# Side chain changes in a minibinder for ribonuclease P protein

The target is the ribonuclease P protein component from Planctomycetota: MSDPAPDNLRFPKEARLRAKSDFDLVFSDKRTAADHRLVVHGRPHAGAARLGLVVSRKVGGAVTRNRWKRLLREAFRLERHGLPALDLVCIPRPKARPDLAELRRSLRELSARIARQWDPTA

The starting binder has 72 residues: ESEKGREAYERMMRLFREAFPEVDVEFESGKPSSSKDLGEFLVMAMEAFAGSHPAPESFLEEIRRAYEEAFQ

The two are predicted to dock like this:
């Protein structure tokens, strides 16, 4: 006995559940952690950590967005040797202020949280 | 194979920019997008961002198709 088809297909995870492909498996492997500055998504990667940035206009105008990107790149450069083996996508949250020391801390702590979700007993 | 990954990355970036012209997307892997890993970064970013900013279903389907064409 199967449930009726859902009426609401607006959510991205519903779209993932309808398609059984490598695309859907990629989404099922990702893990997420957030604080008041960043939302970070991570996926296991064999090798050194890698960084993707997604910066919305909601965080500010072009100057502010460029500052976010510059500081996140610098934070990643300074932290990368200690980050877990993950592909990381960082998304600044609205109303947060970009600060290098705080972003370094966020990147370390959020990536460690993601790594624990992947292998909590190691 | 690396050419297919680059083509898929460029297609997905174009689709992303058309759907979300207010978003800056960058990857530290550099320009070469011959690795499917870069495509996976973009897909992860779009999924995470789309949850906060709803995207049309046609956009998600086009991204899925571009990814699968390159990496299936």
């Amino acid at each position: 006995m199967s449930d009726p088809a859902p009426d609401n297909l607006r959510f991205p995870k519903e779209a993932r559940l309808r398609a059984k492909s490598d695309f859907d498996l990629v989404f099922s492997d990702k893990r997420t952690a957030a604080d008041h500055r960043l939302v970070v998504h991570g996926r296991p990667h064999a090798g050194a950590a890698r960084l993707g940035l997604v910066v919305s206009r909601k965080v500010g105008g072009a100057v502010t967005r460029n500052r976010w990107k510059r500081l996140l790149r610098e934070a990643f450069r300074l932290e990368r040797h200690g980050l877990p083996a993950l592909d990381l996508v960082c998304i600044p949250r609205p109303k947060a202020r970009p600060d290098l020391a705080e972003l370094r801390r966020s990147l370390r702590e959020l990536s460690a949280r993601i790594a624990r979700q992947w292998d909590p007993t190691a | 194979e690396s050419e297919k990954g680059r083509e898929a990355y460029e297609r997905m970036m174009r689709l992303f920019r058309e759907a979300f012209p207010e978003v800056d997307v960058e990857f530290e892997s550099g320009k070469p997008s011959s690795s499917k890993d870069l495509g996976e970064f973009l897909v992860m970013a779009m999924e995470a961002f789309a949850g906060s900013h709803p995207a049309p279903e046609s956009f998600l389907e086009e991204i899925r198709r571009a990814y699968e064409e390159a990496f299936q």

The binder's strand, residues 23 to 28, pairs with a target strand through backbone hydrogen bonds to Leu51, Leu53 and Val55. Beside it, a target helix presents the positive charges of Arg65, Lys69, Arg73 and Arg77. The binder's second helix lies across the target's sheet, near Arg50, Val54, Val89 and Ile91. All structures and outcomes here are computed, with no experiment behind them.

1. The first mutant has leucine in place of Ser33, isoleucine in place of Ser52 and arginine in place of Glu68, and its estimated affinity is higher than the starting binder's. Neither serine has a steady contact, whereas Leu33 rests against target Arg50 and Ile52 against target Val39 and Ile91. Arg68 finds no lasting partner. Added nonpolar contact probably helps, though no single change can take the credit. This becomes the working design.

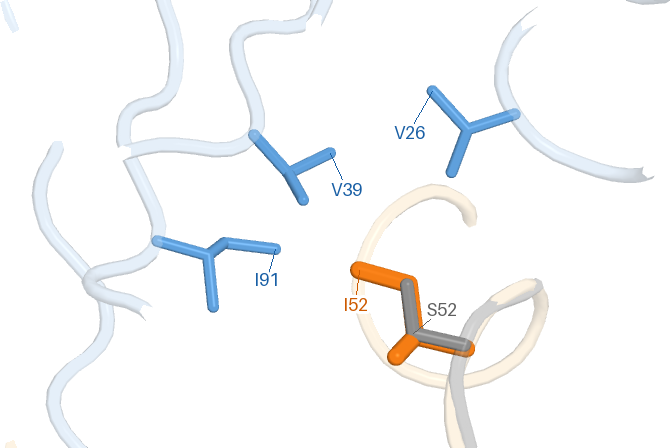
Isoleucine (orange) in place of Ser52 (gray, overlaid on the new pose), with target Val26, Val39 and Ile91 (blue). These views use one predicted model apiece and draw its polar contacts as dashes; only those that persist from model to model count as bonds in the text.

2. The binder bearing glutamine in place of Glu28 is predicted to perform like the working design. Both residues hydrogen-bond to the backbone of target Leu51 and touch Phe76, so the negative charge seems dispensable. Glu28 stays.

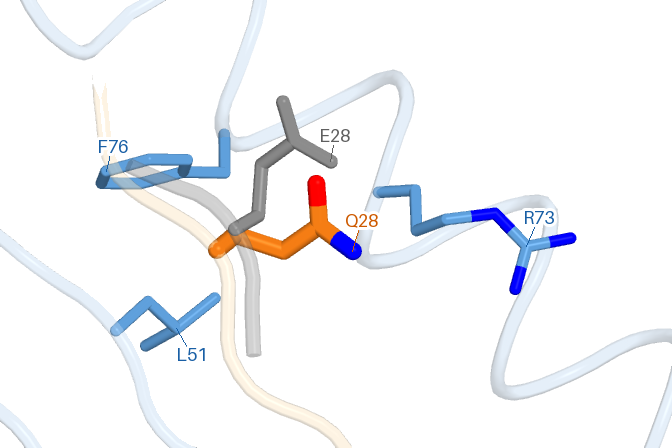
Glutamine in place of Glu28, with target Leu51, Arg73 and Phe76.

3. Next is leucine in place of Asp37, and predicted affinity falls sharply. Aspartate forms a salt bridge with target Arg50, which leucine only grazes, and binder Ser29 loses its hydrogen bond to target Arg80. Losing the charge pair is the likely cost.

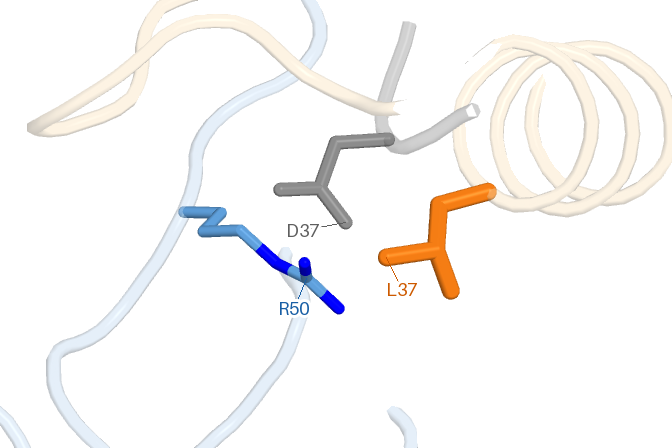
Leucine in place of Asp37, with target Arg50.

4. With methionine in place of Asp24, arginine in place of Glu26 and leucine in place of Ala45, estimated affinity is far below the working design's. The two acids pair with target Arg65, Lys69 and Arg73, while Ala45 sits against target Val89. The mutant cannot be placed reliably, so charge repulsion and crowding are only possible explanations.

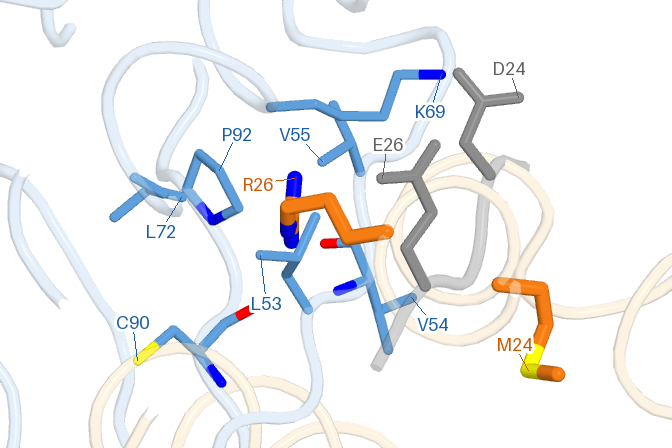
Arginine in place of Glu26 and methionine in place of Asp24, overlaid on the earlier pose near target Leu53, Val55 and Lys69.

5. The mutant carrying lysine in place of Glu26, arginine in place of Glu28 and threonine in place of Ser29 is predicted to fall far short of the working design. Backbone pairing survives, but Lys26 forfeits the salt bridges to target Lys69 and Arg73, and Arg28 brings its positive charge close to that same arginine. Thr29 lacks the hydrogen bond to target Arg80. The charge reversals are plausible culprits, though neither is tested alone.

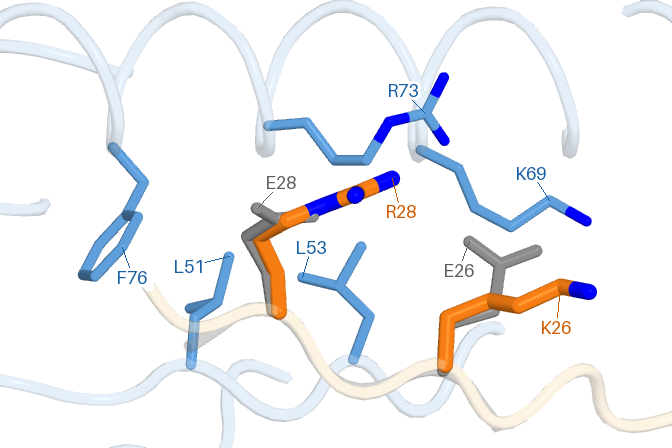
Arginine in place of Glu28 and lysine in place of Glu26, with target Lys69, Arg73 and Phe76.

6. With alanine in place of Phe49, predicted affinity rises greatly. The ring contacts target Val54, Ser56 and Ile91, while alanine hardly reaches Val54. However, binder Ala48 now meets target Ile91, and Ile52 gains a backbone hydrogen bond to target Lys58. Removing bulk may let the helix settle against the target. Ala49 joins the working design.

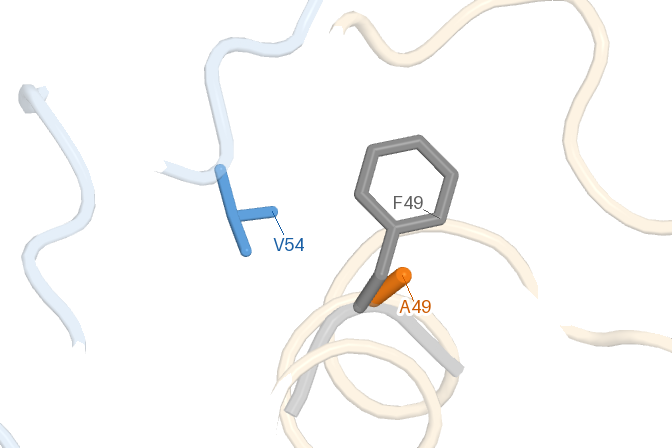
Alanine in place of Phe49, with target Val54 and the old binder overlaid on the new pose.

7. Tyrosine in place of Asp24 gives an estimated affinity close to the working design's. The salt bridges to target Arg65 and Lys69 disappear, but tyrosine still lies against Lys69 and keeps the backbone bond to Val55. That packing may make up for the missing charge. Asp24 stays.

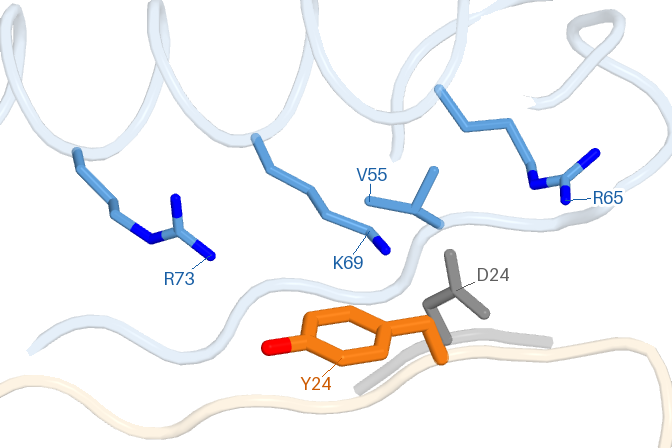
Tyrosine in place of Asp24, with target Val55, Arg65, Lys69 and Arg73.

8. The binder bearing leucine in place of Phe41 is predicted to outperform the working design. Phenylalanine touches target Arg50, Leu51, Gly52, Asp87 and Val89, of which leucine keeps only Arg50 and Asp87. Other packing around Arg50 is lost, but binder Glu40 gains a salt bridge to it and a backbone hydrogen bond to target Arg43. A smaller side chain may again let its neighbours fit better. Leu41 is carried forward.

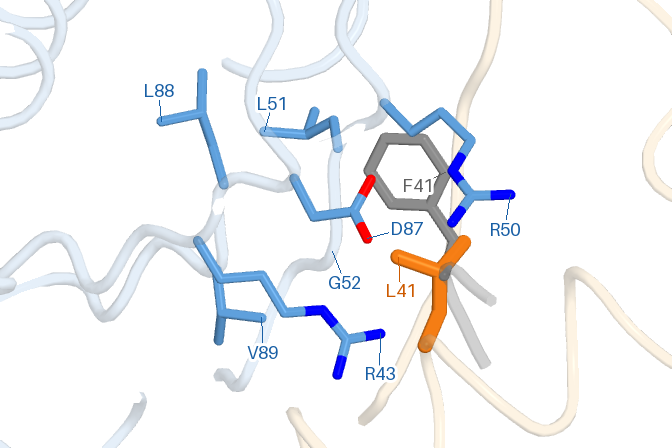
Leucine in place of Phe41, with target Arg50, Leu51, Gly52, Asp87 and Val89.

9. Next comes alanine in place of Val25, and predicted affinity drops steeply. Valine only brushes target Leu53 and Val54, yet the mutant has no dependable pose. The contacts do not explain this; valine favors strands and may hold the binder's own in shape.

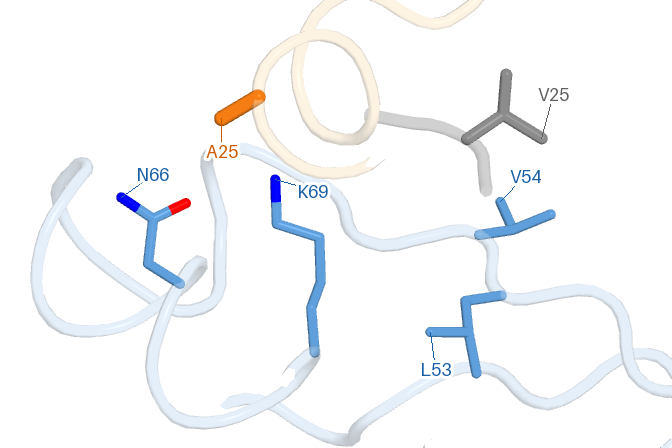
Alanine in place of Val25, overlaid on the earlier pose near target Leu53 and Val54.

10. With lysine in place of Glu40, tyrosine in place of Glu47 and leucine in place of Ala48, estimated affinity is lower than the working design's. Lys40 pairs with target Asp87 but faces the like charge of Arg50, the glutamate's former partner. Tyr47 loosens the contact with target Phe27, Leu48 presses against target His41, Val89, Cys90 and Ile91, and the binder shifts. Repulsion or added bulk could be responsible.

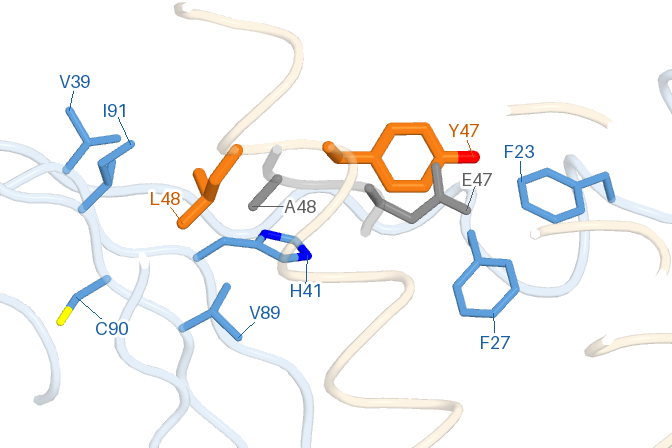
Leucine in place of Ala48 and tyrosine in place of Glu47, with target Phe27, His41, Val89 and Ile91.

11. The mutant with alanine in place of Asp24 is predicted to trail the working design by a wide margin. The backbone bond to target Val55 remains, but the salt bridges to Arg65 and Lys69 and the packing against Lys69 go, and the binder moves. Since tyrosine is tolerated here, the trouble seems to be losing charge and packing together.

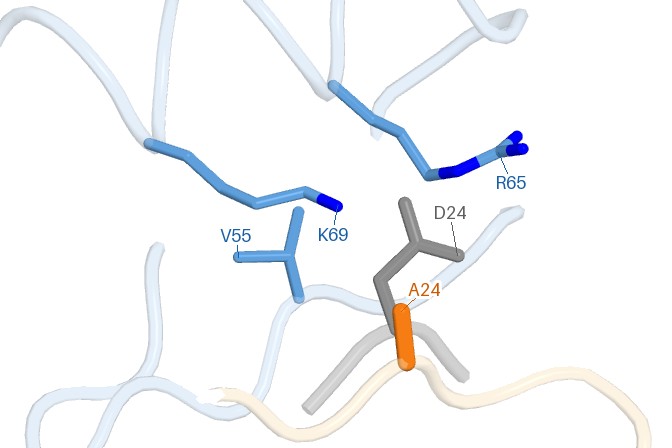
Alanine in place of Asp24, with target Val55, Arg65 and Lys69.

12. Leucine in place of Glu22, glutamate in place of Asp24 and glutamate in place of Gly51 leave predicted affinity about level. Leu22 preserves the backbone bond and packing with target Arg57, Glu24 keeps both salt bridges, and Glu51 merely skims target His41. The interface chemistry is largely conserved, and none of the changes is kept.

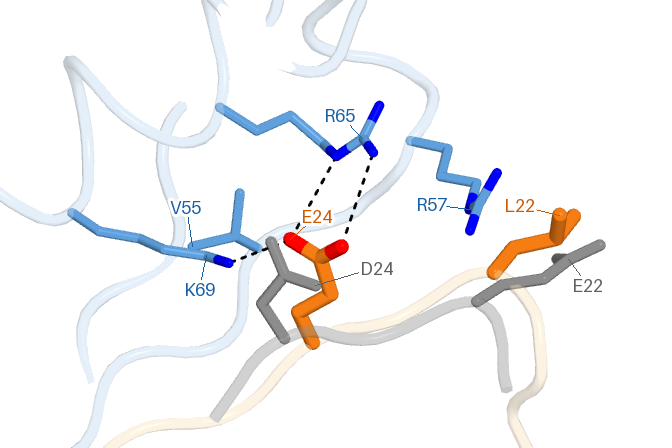
Glutamate in place of Asp24 and leucine in place of Glu22, with target Val55, Arg57, Arg65 and Lys69.

13. With aspartate in place of His53, leucine in place of Phe59 and aspartate in place of Arg64, estimated affinity is near the working design's. Asp53 trades a hydrogen bond to target Ser56 and packing against Lys58 for a salt bridge with that lysine. Asp64 loses touch with target Phe23, and position 59 has no steady contact either way. The pose shifts, with gains and losses perhaps cancelling, and the working design stands.

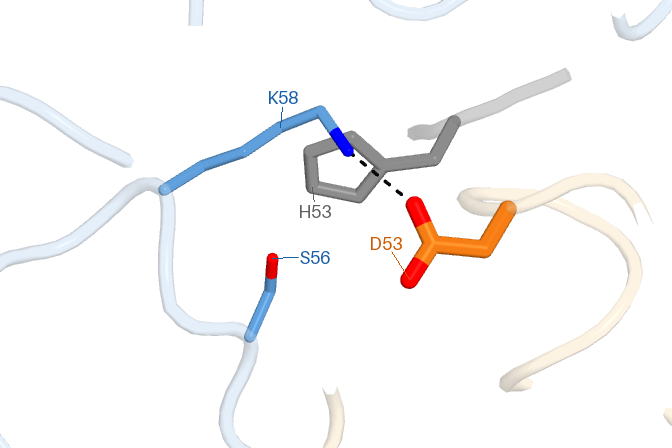
Aspartate in place of His53, with target Ser56 and Lys58.

14. The binder bearing methionine in place of Leu33 is predicted to match the working design. Either side chain now only grazes target Arg50, which suggests little to choose between them. Leu33 stays.

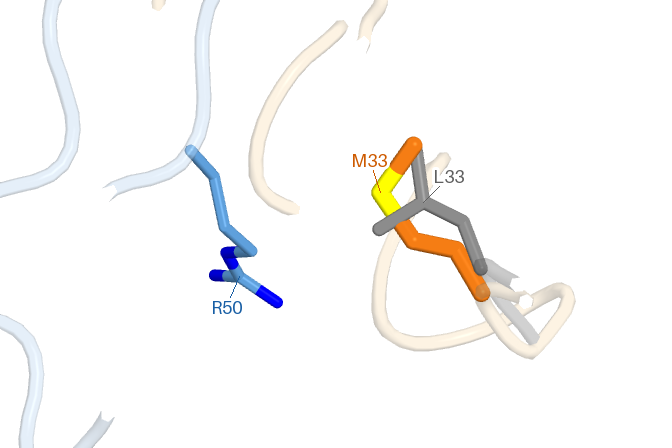
Methionine in place of Leu33, with target Arg50.

15. With glutamine in place of Met44, predicted affinity holds steady. Methionine spreads over target His41, Gly42, Arg43, Asp87 and Val89. Glutamine covers less of the sheet but reaches target Phe27 and hydrogen-bonds to Asp87, apparently an even trade. Met44 stays.

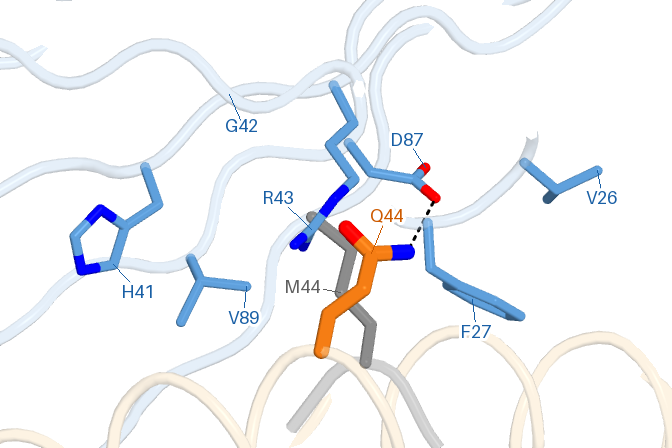
Glutamine in place of Met44, with target Phe27, Arg43, Asp87 and Val89.

16. Phenylalanine in place of Glu62 gives an estimated affinity similar to the working design's. Neither residue makes steady contact with the target from this spot on the binder's third helix, and the change is not kept.

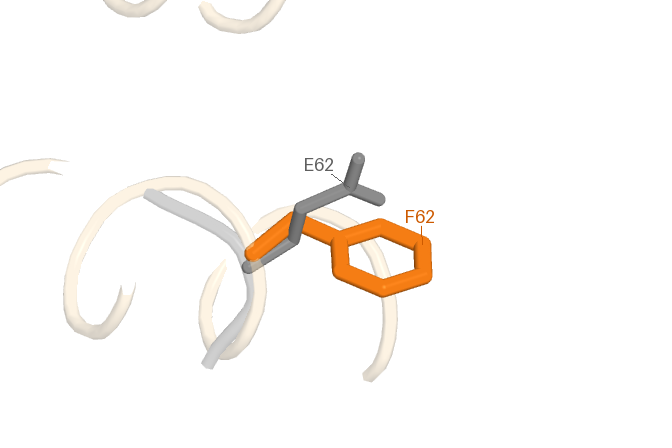
Phenylalanine in place of Glu62, with the old binder overlaid on the new pose and no target residue near enough to draw.

17. The mutant with only tyrosine in place of Glu47 is predicted to perform like the working design. The ring keeps contact with target Phe27 and adds Phe23, while binder Glu40 loses its bond to target Arg43. Tyrosine alone is therefore unlikely to explain the setback in mutant 10. Glu47 stays.

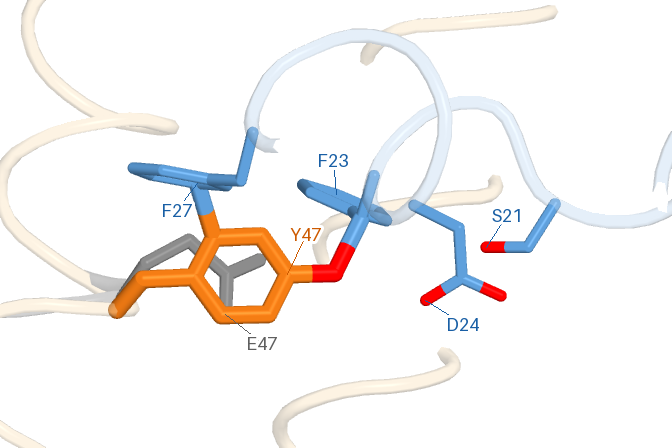
Tyrosine in place of Glu47, with target Phe23 and Phe27.

The best design overall is mutant 8, which carries Leu33, Leu41, Ala49, Ile52 and Arg68. Its interface is modelled with confidence, and it is predicted to bind far better than the starting binder.

Its sequence is: ESEKGREAYERMMRLFREAFPEVDVEFESGKPLSSKDLGELLVMAMEAAAGIHPAPESFLEEIRRAYREAFQ

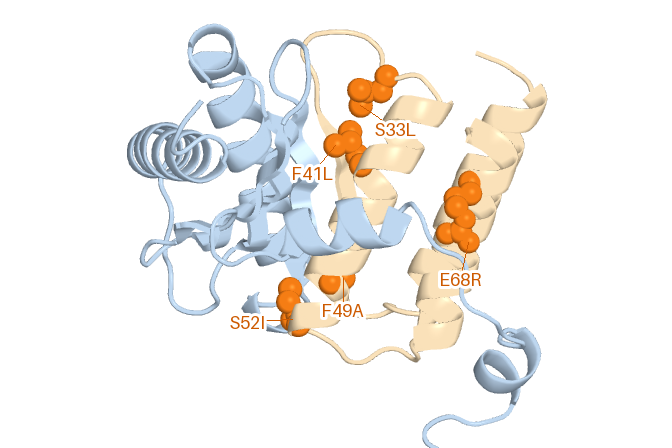
The final complex, with the target pale blue, the binder pale orange and side chains that differ from the start as orange spheres.

The predictions favor a binder whose residues 22, 24, 26 and 28 pair with the target's backbone, with valine kept at 25. Position 24 does well with an acid or a tyrosine that reaches target Lys69. Glutamate suits 26, facing target Lys69 and Arg73, while 28 also accepts glutamine.

On the second helix, they favor aspartate at 37 to pair with target Arg50, leucine at 41, methionine or glutamine at 44, and alanine at 49. Isoleucine at 52 adds nonpolar contact, though its benefit is never isolated. They argue against alanine at 24 or 25, leucine at 37 and phenylalanine at 41 or 49. Positive charges at 26, 28 and 40 also look best avoided, although that evidence comes only from combined changes.